The target is a bacterial DUF1638 domain-containing protein, from a family whose label marks a domain of unknown function. The binder is a 94-residue minibinder built mainly of helices. Every structure and every verdict on binding here is computed from a modelled interface, not measured at the bench.

Target sequence: MPHTNTASGSTSARTQEQTVLIGCGILAREIRTLIRKNHWPLETVLLDSDLHNDYCSLEKALASSLSEHQTDRTVVFYGCCHPRIDEIVAGAATVRTQGQNCIEMLLGRDVFTTELEQGAYFLVEPWARNWHRVIMHAFGTANPDVIRSIFNEDRRYLLALRTPCTTDFTVDAEEAGRIAGLPVRWMDVSLDHLEHTLRAAFVLRSSRNAP
Starting binder sequence: MLTEEEQEEILDYIEFSVKNYEDIGRYREFREENPDLSDEEVIEEFEEEFGIDAEIMSLQSIVMFLSSQLPPGYRIRDLGARVLRIFLRQAQQQ

In silico complex, binder last:
């Protein structure tokens, strides 16, 4: 046996089956890094992260991408950023990554819920670099004192996340903190949980294709 | 001044609309399509065109933003109530 396991032996070159990962672009650099590191045979369709706060546009973009790839094996990288995400996924006969949102998929449930209970509002680099747009989209004409009052009602700090893929966004994160009226804390985050989450979704997708 | 019953009706509507995403996208698109209007003009034009109270739509938009990171044990309705209370306090300072 050329393999340490009894099942192996003559492994021929596998015909590479293309899998398409369709999802939120907020962690695009992290996902691409994991694809390269692990040599995953994936194509990515990463949707604009601004769609996160526009359910109608998100639903249209996701449905269009799933339709364009209906003959492909797909995996959806989205959480409950859309309240009907599981209906959309089931209707397209595909699966999604486990987790309530991209932050939980990055951090894992325990860290995610613990920081939320302590008053965190999570901040990732793309949001920090576009914070004015993020706030304008969500708050519109609310005056700055109302913005600060809203954040301070239930939140105690912004938690800015550094991954191995982030660049220095300290200035943008500090500006976000000033606008929100919250101190900024930092957390270094490995890609280990995100990698696990993606692998679990790939396994789930493969089991769905059996028979 | 809103009665407790009127506040509950607003919260019912906000919870429903956030869960079903029906009116929030429309208001956000309208604001983005009209960047040359003042804040008050955008509100007035939206209300005239769509027959929806733009102040309630703004409240919905904020609740949707915050609910993407909802603390454990909170319901969307609880978050809506906190935001509405802030709006009412700010109105009393006028």
């Amino acid at each position: 046996m050329p393999h340490t396991n009894t099942a192996s032996g003559s492994t021929s070159a596998r015909t590479q089956e293309q899998t398409v990962l369709i999802g939120c672009g907020i962690l695009a650099r992290e996902i691409r890094t994991l694809i390269r590191k692990n040599h995953w045979p994936l194509e990515t369709v990463l949707l604009d992260s601004d769609l996160h706060n526009d359910y109608c546009s998100l639903e249209k973009a996701l449905a269009s991408s799933l339709s364009e790839h209906q003959t492909d094996r797909t995996v959806v990288f989205y959480g409950c950023c859309h309240p009907r995400i599981d209906e959309i996924v089931a209707g397209a006969a595909t699966v999604r990554t486990q987790g309530q949102n991209c932050i939980e998929m990055l951090l894992g449930r325990d860290v995610f819920t613990t920081e939320l209970e302590q008053g965190a509002y999570f901040l990732v680099e793309p949001w920090a670099r576009n914070w004015h747009r993020v706030i304008m989209h969500a708050f519109g004409t609310a005056n700055p004192d109302v913005i600060r009052s809203i954040f301070n009602e239930d939140r105690r700090y912004l938690l800015a996340l550094r991954t191995p893929c982030t660049t220095d966004f300290t200035v943008d994160a500090e500006e976000a903190g000033r606008i929100a009226g919250l101190p900024v804390r930092w957390m270094d985050v490995s890609l280990d949980h995100l990698e696990h989450t993606l692998r679990a979704a790939f396994v789930l997708r493969s089991s769905r294709n059996a028979p | 001044m809103l009665t407790e019953e009127e506040q509950e009706e607003i919260l019912d509507y906000i919870e429903f609309s956030v869960k079903n995403y029906e009116d929030i996208g429309r208001y956000r698109e309208f604001r983005e399509e009209n960047p040359d209007l003042s804040d008050e003009e955008v509100i007035e034009e939206f209300e005239e065109e769509f027959g929806i109270d733009a102040e309630i739509m703004s409240l919905q938009s904020i609740v949707m933003f915050l609910s993407s990171q909802l603390p454990p044990g909170y319901r969307i309705r609880d978050l809506g109530a906190r935001v509405l209370r802030i709006f009412l306090r700010q109105a009393q300072q006028q």

In the starting model, three stretches of the binder do most of the touching. On helix 2, the binder's Tyr21 lies against the target's Tyr55, Cys56 and His82, while Arg28 and Glu32 reach the target's His137. On helix 4, Phe65 sits among the target's Tyr121, Val134, Ala138, Phe139 and Phe151, a largely greasy pocket. The loop that follows brings in Gln69, which packs on the target's Tyr121 and Phe122 and hydrogen-bonds to the backbone of Phe122. On helix 5, Arg82 and Arg85 form salt bridges with the target's Glu153, and Val83 and Ile86 cover Ile150. Each mutant below is compared with the working design, which at first is this one.

## Mutant 1: positions 74 and 90

Two changes come together: tyrosine 74 to glutamate, in the loop before helix 5, and glutamine 90 to phenylalanine, near the end of that helix. Tyr74 hydrogen-bonds to the target's Asp154; Gln90 packs on the target's Val146.

With both changes in place, binding to the target is predicted to be stronger than for the working design. Glu74 has no steady contact with the target, while Phe90 packs on Asp145, Val146 and Ser149. The larger, greasier side chain at 90 probably helps, though the pair is not separated. Both changes are carried forward.

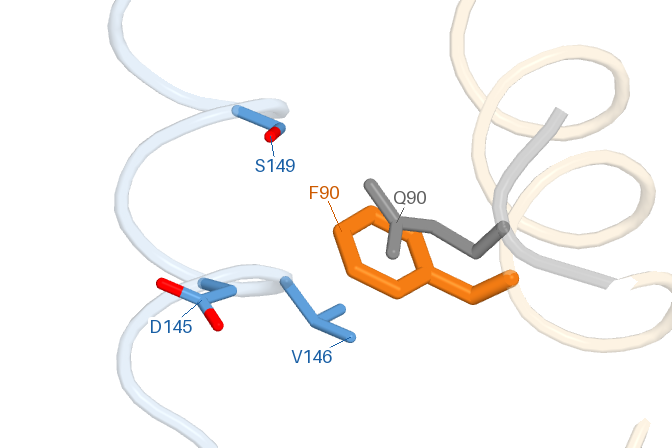
Close-up of glutamine 90 to phenylalanine, with the old side chain in gray, the new one in orange and the target's Asp145, Val146 and Ser149 in blue. Only one of the repeated predictions is pictured each time, with dashes for its possible hydrogen bonds; the text follows the consensus of the predictions, so the two can differ.

## Mutant 2: positions 86 and 90

Both changes are on helix 5: isoleucine 86 to methionine and phenylalanine 90 to tryptophan. Ile86 packs on the target's Ser149, Ile150 and Glu153, and Phe90 on Asp145, Val146 and Ser149.

It is this pair that is being evaluated, and the resulting binder is predicted to be a looser binder of the target than the working design. Met86 keeps its predecessor's contacts, but Trp90 only grazes Val146, and the binder's Val83 loses Ile150. A new salt bridge from Arg89 to the target's Glu153 does not make up the difference. The bulkier tryptophan may fit this edge poorly, but the two changes are not tested apart. Phe90 and Ile86 stay.

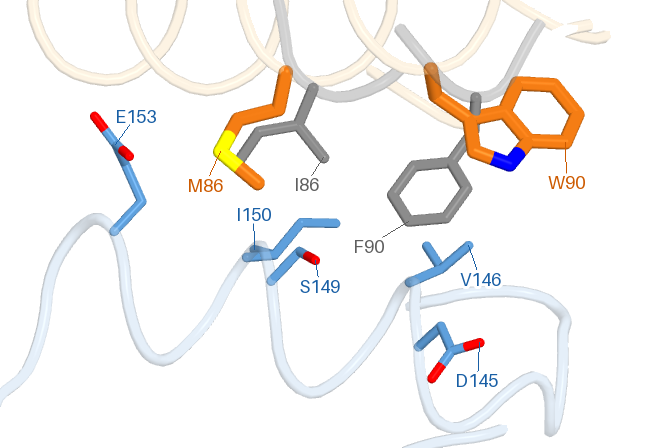
Close-up of isoleucine 86 to methionine and phenylalanine 90 to tryptophan, beside the target's Asp145, Val146, Ser149, Ile150 and Glu153.

## Mutant 3: position 87

The change is phenylalanine 87 to leucine, also on helix 5. Phe87 packs on the target's Ile150.

In our computational screen, this change is predicted to leave binding about the same. Leu87 makes only light contact with Val146 and Ile150. Both side chains are hydrophobic, which may be all this spot asks for. The working design keeps Phe87.

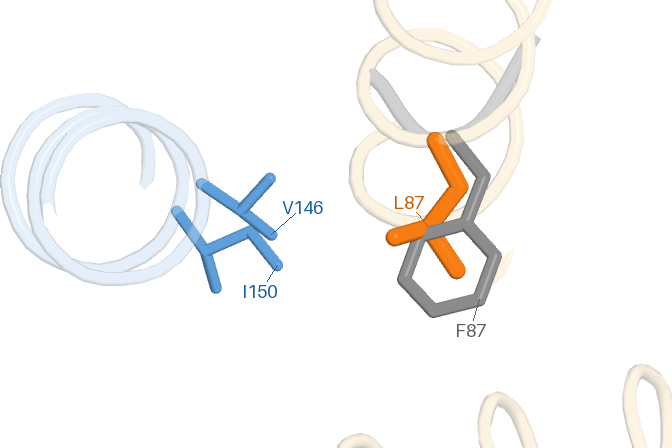
Close-up of phenylalanine 87 to leucine, beside the target's Val146 and Ile150.

## Mutant 4: position 21

The change is tyrosine 21 to phenylalanine, on helix 2. It removes one hydroxyl from a ring that packs on the target's Tyr55, Cys56, Glu59, His82 and Pro83.

With phenylalanine 21 in place, binding to the target is predicted to be about the same as for the working design. Phe21 still covers Tyr55, Cys56, Glu59 and Pro83, and only the contact with His82 goes. The ring, which both residues share, seems to matter more here than the hydroxyl. Tyr21 stays.

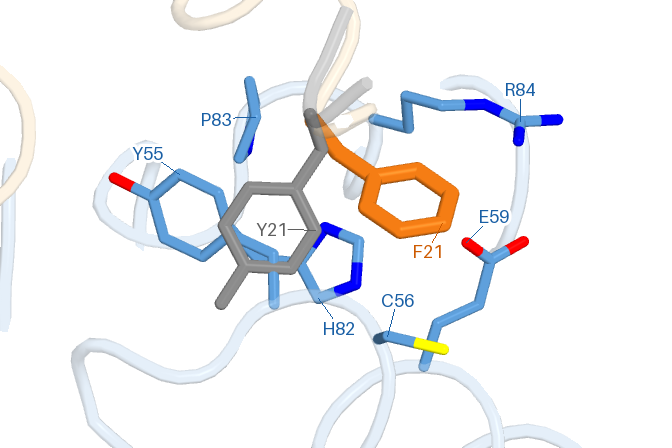
Close-up of tyrosine 21 to phenylalanine, beside the target's Tyr55, Cys56, Glu59, His82, Pro83 and Arg84.

## Mutant 5: position 19

The change is lysine 19 to glutamate, at the end of helix 1. Lys19 just brushes the target's Pro83.

It is this charge reversal that is being evaluated, and the resulting binder is predicted to be about as tight a binder of the target as the working design. Glu19 brushes Pro83 in the same way. Proline carries no charge, so swapping the sign beside it plausibly costs little. Lys19 stays.

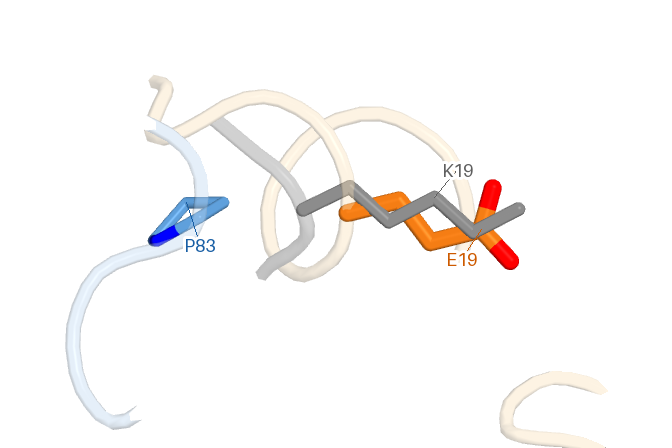
Close-up of lysine 19 to glutamate, beside the target's Pro83.

## Mutant 6: positions 20 and 21

Two neighbours change: asparagine 20 to aspartate, in the loop before helix 2, and tyrosine 21 to histidine. Asn20 lightly touches the target's Arg84; Tyr21 packs on Tyr55, Cys56, Glu59, His82 and Pro83.

In our computational screen, this pair is predicted to leave binding about the same. Asp20 has no steady contact, and His21 keeps only Tyr55 and Pro83. Histidine is still a flat aromatic ring, which may be why the smaller footprint is tolerated. Neither change is kept.

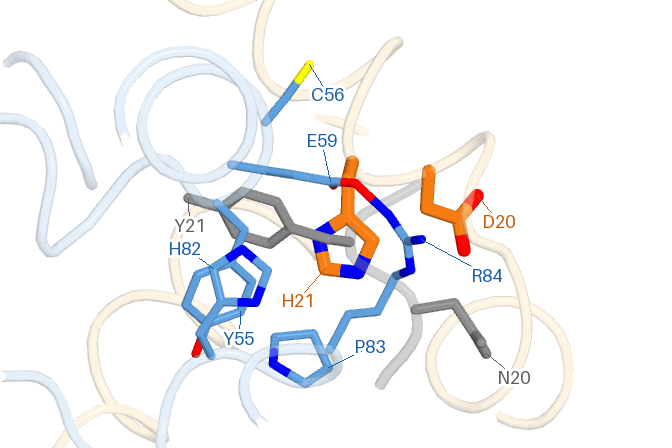
Close-up of asparagine 20 to aspartate and tyrosine 21 to histidine, beside the target's Tyr55, Cys56, Glu59, His82, Pro83 and Arg84.

## Mutant 7: positions 69 and 70

In the loop after helix 4, glutamine 69 becomes isoleucine and leucine 70 becomes glutamine. Gln69 packs on the target's Tyr121 and Phe122, its side chain hydrogen-bonds to the backbone of Phe122, and its own backbone bonds to Arg155. Leu70 bonds through its backbone to the target's Gln100.

With these two changes in place, binding to the target is predicted to be far weaker than for the working design. The model gives no trustworthy placement, so there are no new contacts to read. Isoleucine cannot replace the side-chain hydrogen bond of Gln69, a likely part of the loss, but Gln70 may share the blame. The original pair stays.

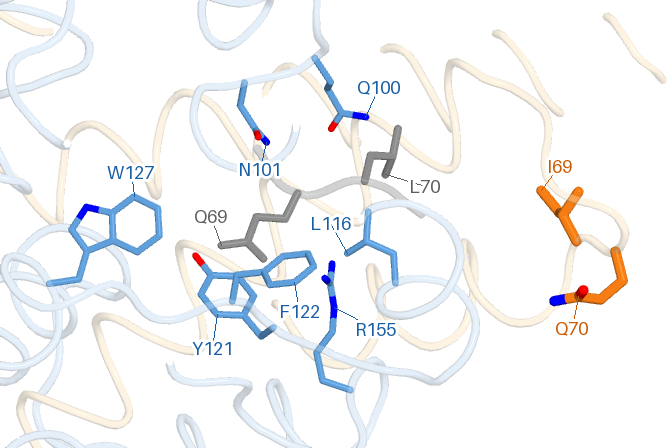
Close-up of glutamine 69 to isoleucine and leucine 70 to glutamine, laid onto the earlier design's pose, beside the target's Gln100, Asn101, Leu116, Tyr121, Phe122, Trp127 and Arg155.

## Mutant 8: positions 69 and 70

The same two residues change again: glutamine 69 to methionine and leucine 70 to alanine. The contacts at stake are those just described, with the target's Tyr121, Phe122 and Arg155 for Gln69 and Gln100 for Leu70.

It is this second pair that is being evaluated, and the resulting binder is predicted to be a far looser binder of the target than the working design. Again no reliable pose emerges. Methionine is close to glutamine in length but lacks its amide, so lost polarity is a reasonable suspect, with the same doubt about position 70. Gln69 and Leu70 stay.

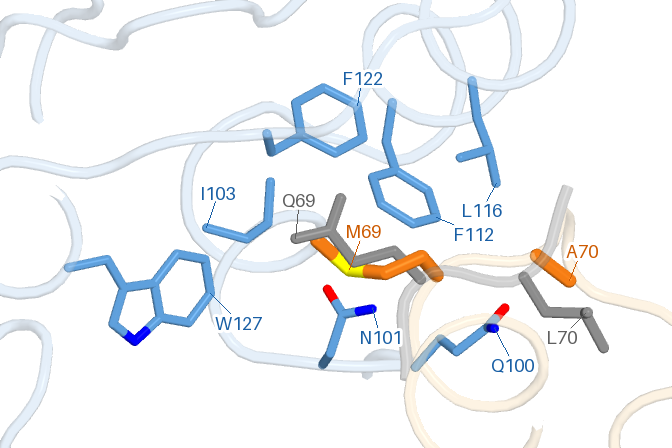
Close-up of glutamine 69 to methionine and leucine 70 to alanine, beside the target's Gln100, Asn101, Ile103, Phe112, Leu116, Phe122 and Trp127.

## Mutant 9: position 28

The change is arginine 28 to glutamate, on helix 2. In the working design, Arg28 has only a slight contact with the target's His137.

In our computational screen, this change is predicted to leave binding about the same. Glu28 touches His137 just as lightly. With so little contact on either side, the sign of the charge appears to count for little here. Arg28 stays.

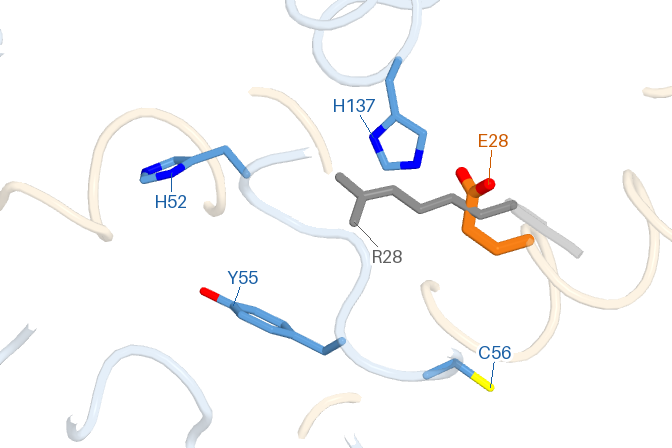
Close-up of arginine 28 to glutamate, beside the target's His52, Tyr55, Cys56 and His137.

## Mutant 10: positions 68 and 69

Serine 68, at the end of helix 4, and glutamine 69 both become alanine. Ser68 bonds through its backbone to the target's Asn101; Gln69 holds Tyr121, Phe122 and Arg155 as before.

With both alanines in place, binding to the target is predicted to be weaker than for the working design. Ala68 keeps its backbone bond, and Ala69 keeps its own to Arg155. Gone are the packing on Tyr121 and Phe122 and the side-chain bond to Phe122; Ala69 packs on Phe112 instead, and the binder's Pro71 lets go of Arg155. The short side chain at 69 probably explains much of this. Neither alanine is kept.

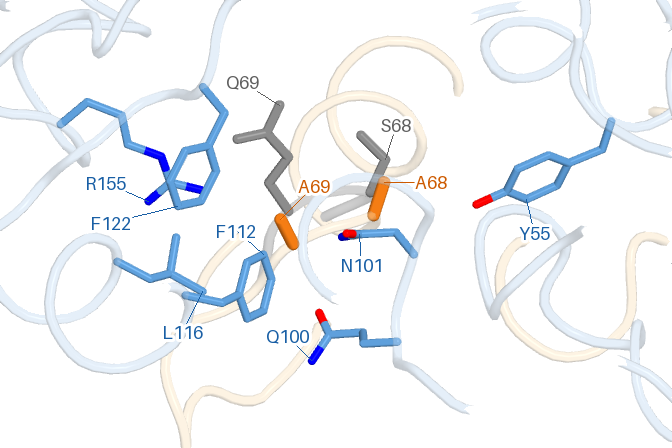
Close-up of serine 68 to alanine and glutamine 69 to alanine, beside the target's Tyr55, Gln100, Asn101, Phe112, Leu116, Phe122 and Arg155.

## Mutant 11: positions 21 and 83

Tyrosine 21 on helix 2 and valine 83 on helix 5 both become leucine. Tyr21 packs on the target's Tyr55, Cys56, Glu59, His82 and Pro83, and Val83 on Ile150.

It is this double change that is being evaluated, and the resulting binder is predicted to be a far looser binder of the target than the working design. No dependable pose is found. Leucine has no aromatic ring, unlike the phenylalanine and histidine tried at 21, and that may matter; the part played by position 83 is unknown. Tyr21 and Val83 stay.

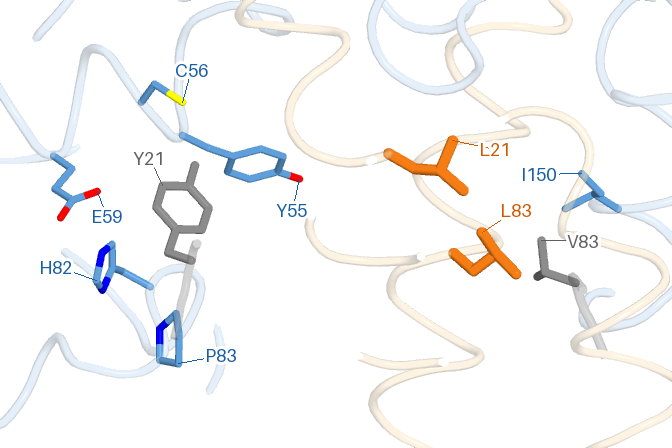
Close-up of tyrosine 21 to leucine and valine 83 to leucine, laid onto the earlier design's pose, beside the target's Tyr55, Cys56, Glu59, His82, Pro83 and Ile150.

## Mutant 12: positions 32 and 69

Glutamate 32, on helix 2, becomes lysine, and glutamine 69 becomes asparagine. Glu32 has no steady contact in the working design, while Gln69 has its full set with Tyr121, Phe122 and Arg155.

In our computational screen, this pair is predicted to weaken binding by a large margin. The model offers no pose to trust. Asparagine keeps the amide but is shorter, so reach may matter at 69; the charge reversal at 32 could also contribute. Both original residues stay.

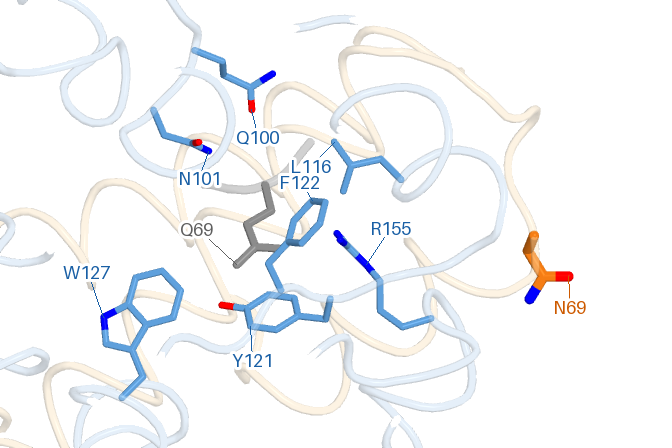
Close-up of glutamine 69 to asparagine, laid onto the earlier design's pose, beside the target's Gln100, Asn101, Leu116, Tyr121, Phe122, Trp127 and Arg155.

## Mutant 13: position 25

The change is glycine 25 to glutamate, on helix 2. Glycine has no side chain to offer, and Gly25 barely meets the target's Cys56.

With glutamate 25 in place, binding to the target is predicted to be far stronger than for the working design. Glu25 packs on Asp54, Tyr55 and Cys56, and its side chain hydrogen-bonds to the backbone of Tyr55 and Cys56. Nearby, the binder's Glu22 now packs on Cys56 and forms a salt bridge with Arg84. Glu25 lies close to Asp54, and Glu22 to Glu59, both like-charged pairs, but the new hydrogen bonds and packing seem to outweigh that. Glu25 joins the working design.

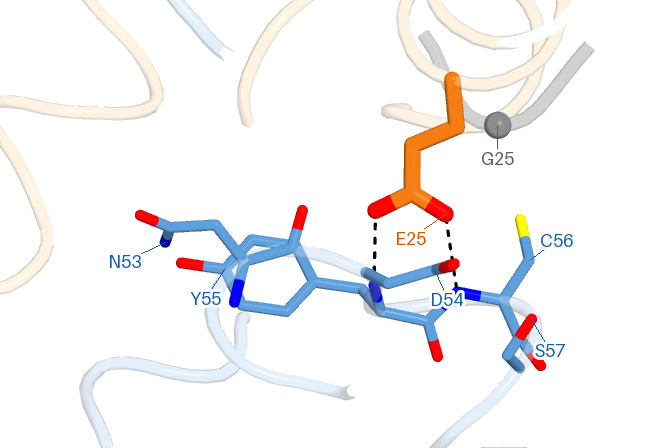
Close-up of glycine 25 to glutamate, beside the target's Asn53, Asp54, Tyr55, Cys56 and Ser57.

## Mutant 14: position 68

The change is serine 68 to glutamine. Ser68 contributes its backbone bond to the target's Asn101.

It is this longer side chain that is being evaluated, and the resulting binder is predicted to be about as tight a binder of the target as the working design. Gln68 keeps the backbone bond and adds side-chain hydrogen bonds to Tyr55 and to the backbone of His52. Meanwhile Glu25 loses its packing on Cys56, and Arg28 its bond to the backbone of Asn53. Gains and losses may roughly cancel. Ser68 stays.

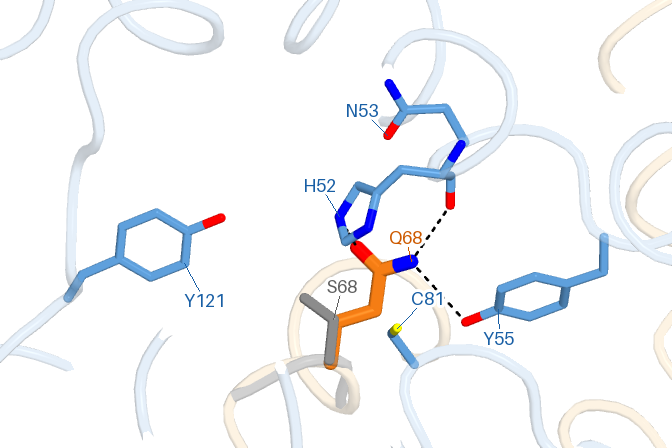
Close-up of serine 68 to glutamine, beside the target's His52, Asn53, Tyr55, Cys81 and Tyr121.

## Mutant 15: position 64

The change is methionine 64 to glutamine, on helix 4. Met64 packs on the target's Tyr55.

In our computational screen, this change is predicted to weaken binding. Gln64 still packs on Tyr55, so the contacts alone do not explain the drop. One possibility is that a polar amide suits the face of an aromatic ring less well than methionine does. Met64 stays.

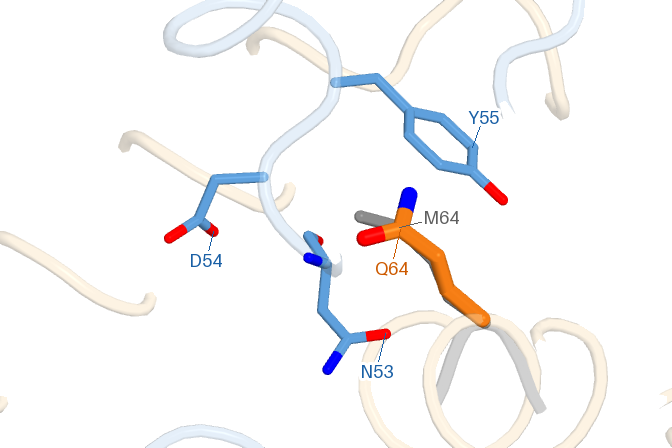
Close-up of methionine 64 to glutamine, beside the target's Asn53, Asp54 and Tyr55.

## Mutant 16: positions 25 and 66

Glutamate 25 becomes aspartate, and leucine 66, within helix 4, becomes proline. Glu25 holds Asp54, Tyr55 and Cys56 as described; Leu66 bonds through its backbone to the target's Arg155.

With these two changes in place, binding to the target is predicted to be far weaker than for the working design. No credible pose results. Proline is a poor fit inside a helix, which is a likely cause, but the shorter acid at 25 cannot be cleared. Glu25 and Leu66 stay.

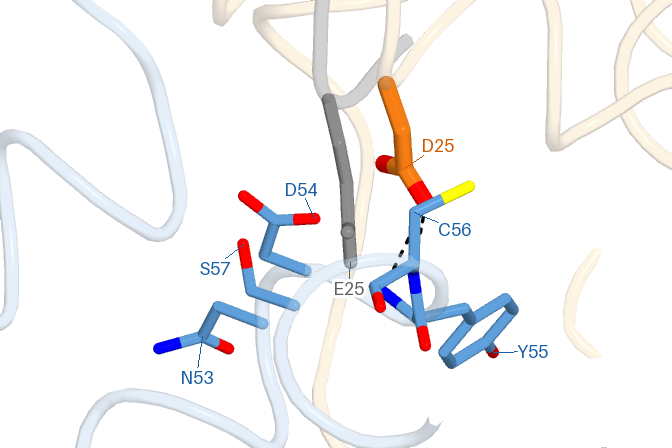
Close-up of glutamate 25 to aspartate, beside the target's Asn53, Asp54, Tyr55, Cys56 and Ser57.

## The final design

The best design overall is mutant 13: the starting binder with Glu25, Glu74 and Phe90. It is predicted to bind far more strongly than the start.

Final binder sequence: MLTEEEQEEILDYIEFSVKNYEDIERYREFREENPDLSDEEVIEEFEEEFGIDAEIMSLQSIVMFLSSQLPPGERIRDLGARVLRIFLRFAQQQ

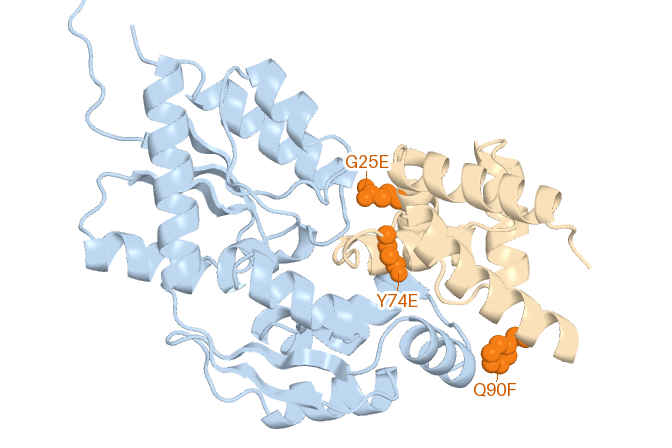
The whole final complex, with the target in pale blue, the binder in pale orange and the side chains that differ from the start as orange spheres.

## What this target wants from a binder

The predictions favor a helix 2 that sets an aromatic ring at position 21 against the target's Tyr55 and Pro83. Tyrosine and phenylalanine score alike, as does histidine alongside a change at 20; leucine fails, though only in company. At 25, glutamate is the clearest gain, reaching the backbone of Tyr55 and Cys56 where glycine cannot. Whether aspartate could do the same remains open.

At 69, glutamine is the residue to keep. Isoleucine, methionine, alanine and asparagine all come with weaker predicted binding, always beside a second change, which suggests that both length and an amide matter next to Tyr121 and Phe122. Position 64 favors methionine over glutamine against Tyr55.

On helix 5, hydrophobic side chains suit the surface around Val146 and Ile150. Phenylalanine looks good at 90 and tryptophan doubtful, while 87 accepts phenylalanine or leucine. Positions 19 and 68 tolerate the single changes tried, as does 28, though that one was tested before Glu25 arrived. The main things to avoid are trimming or greasing the side chain at 69, giving up the ring at 21, and placing proline within helix 4.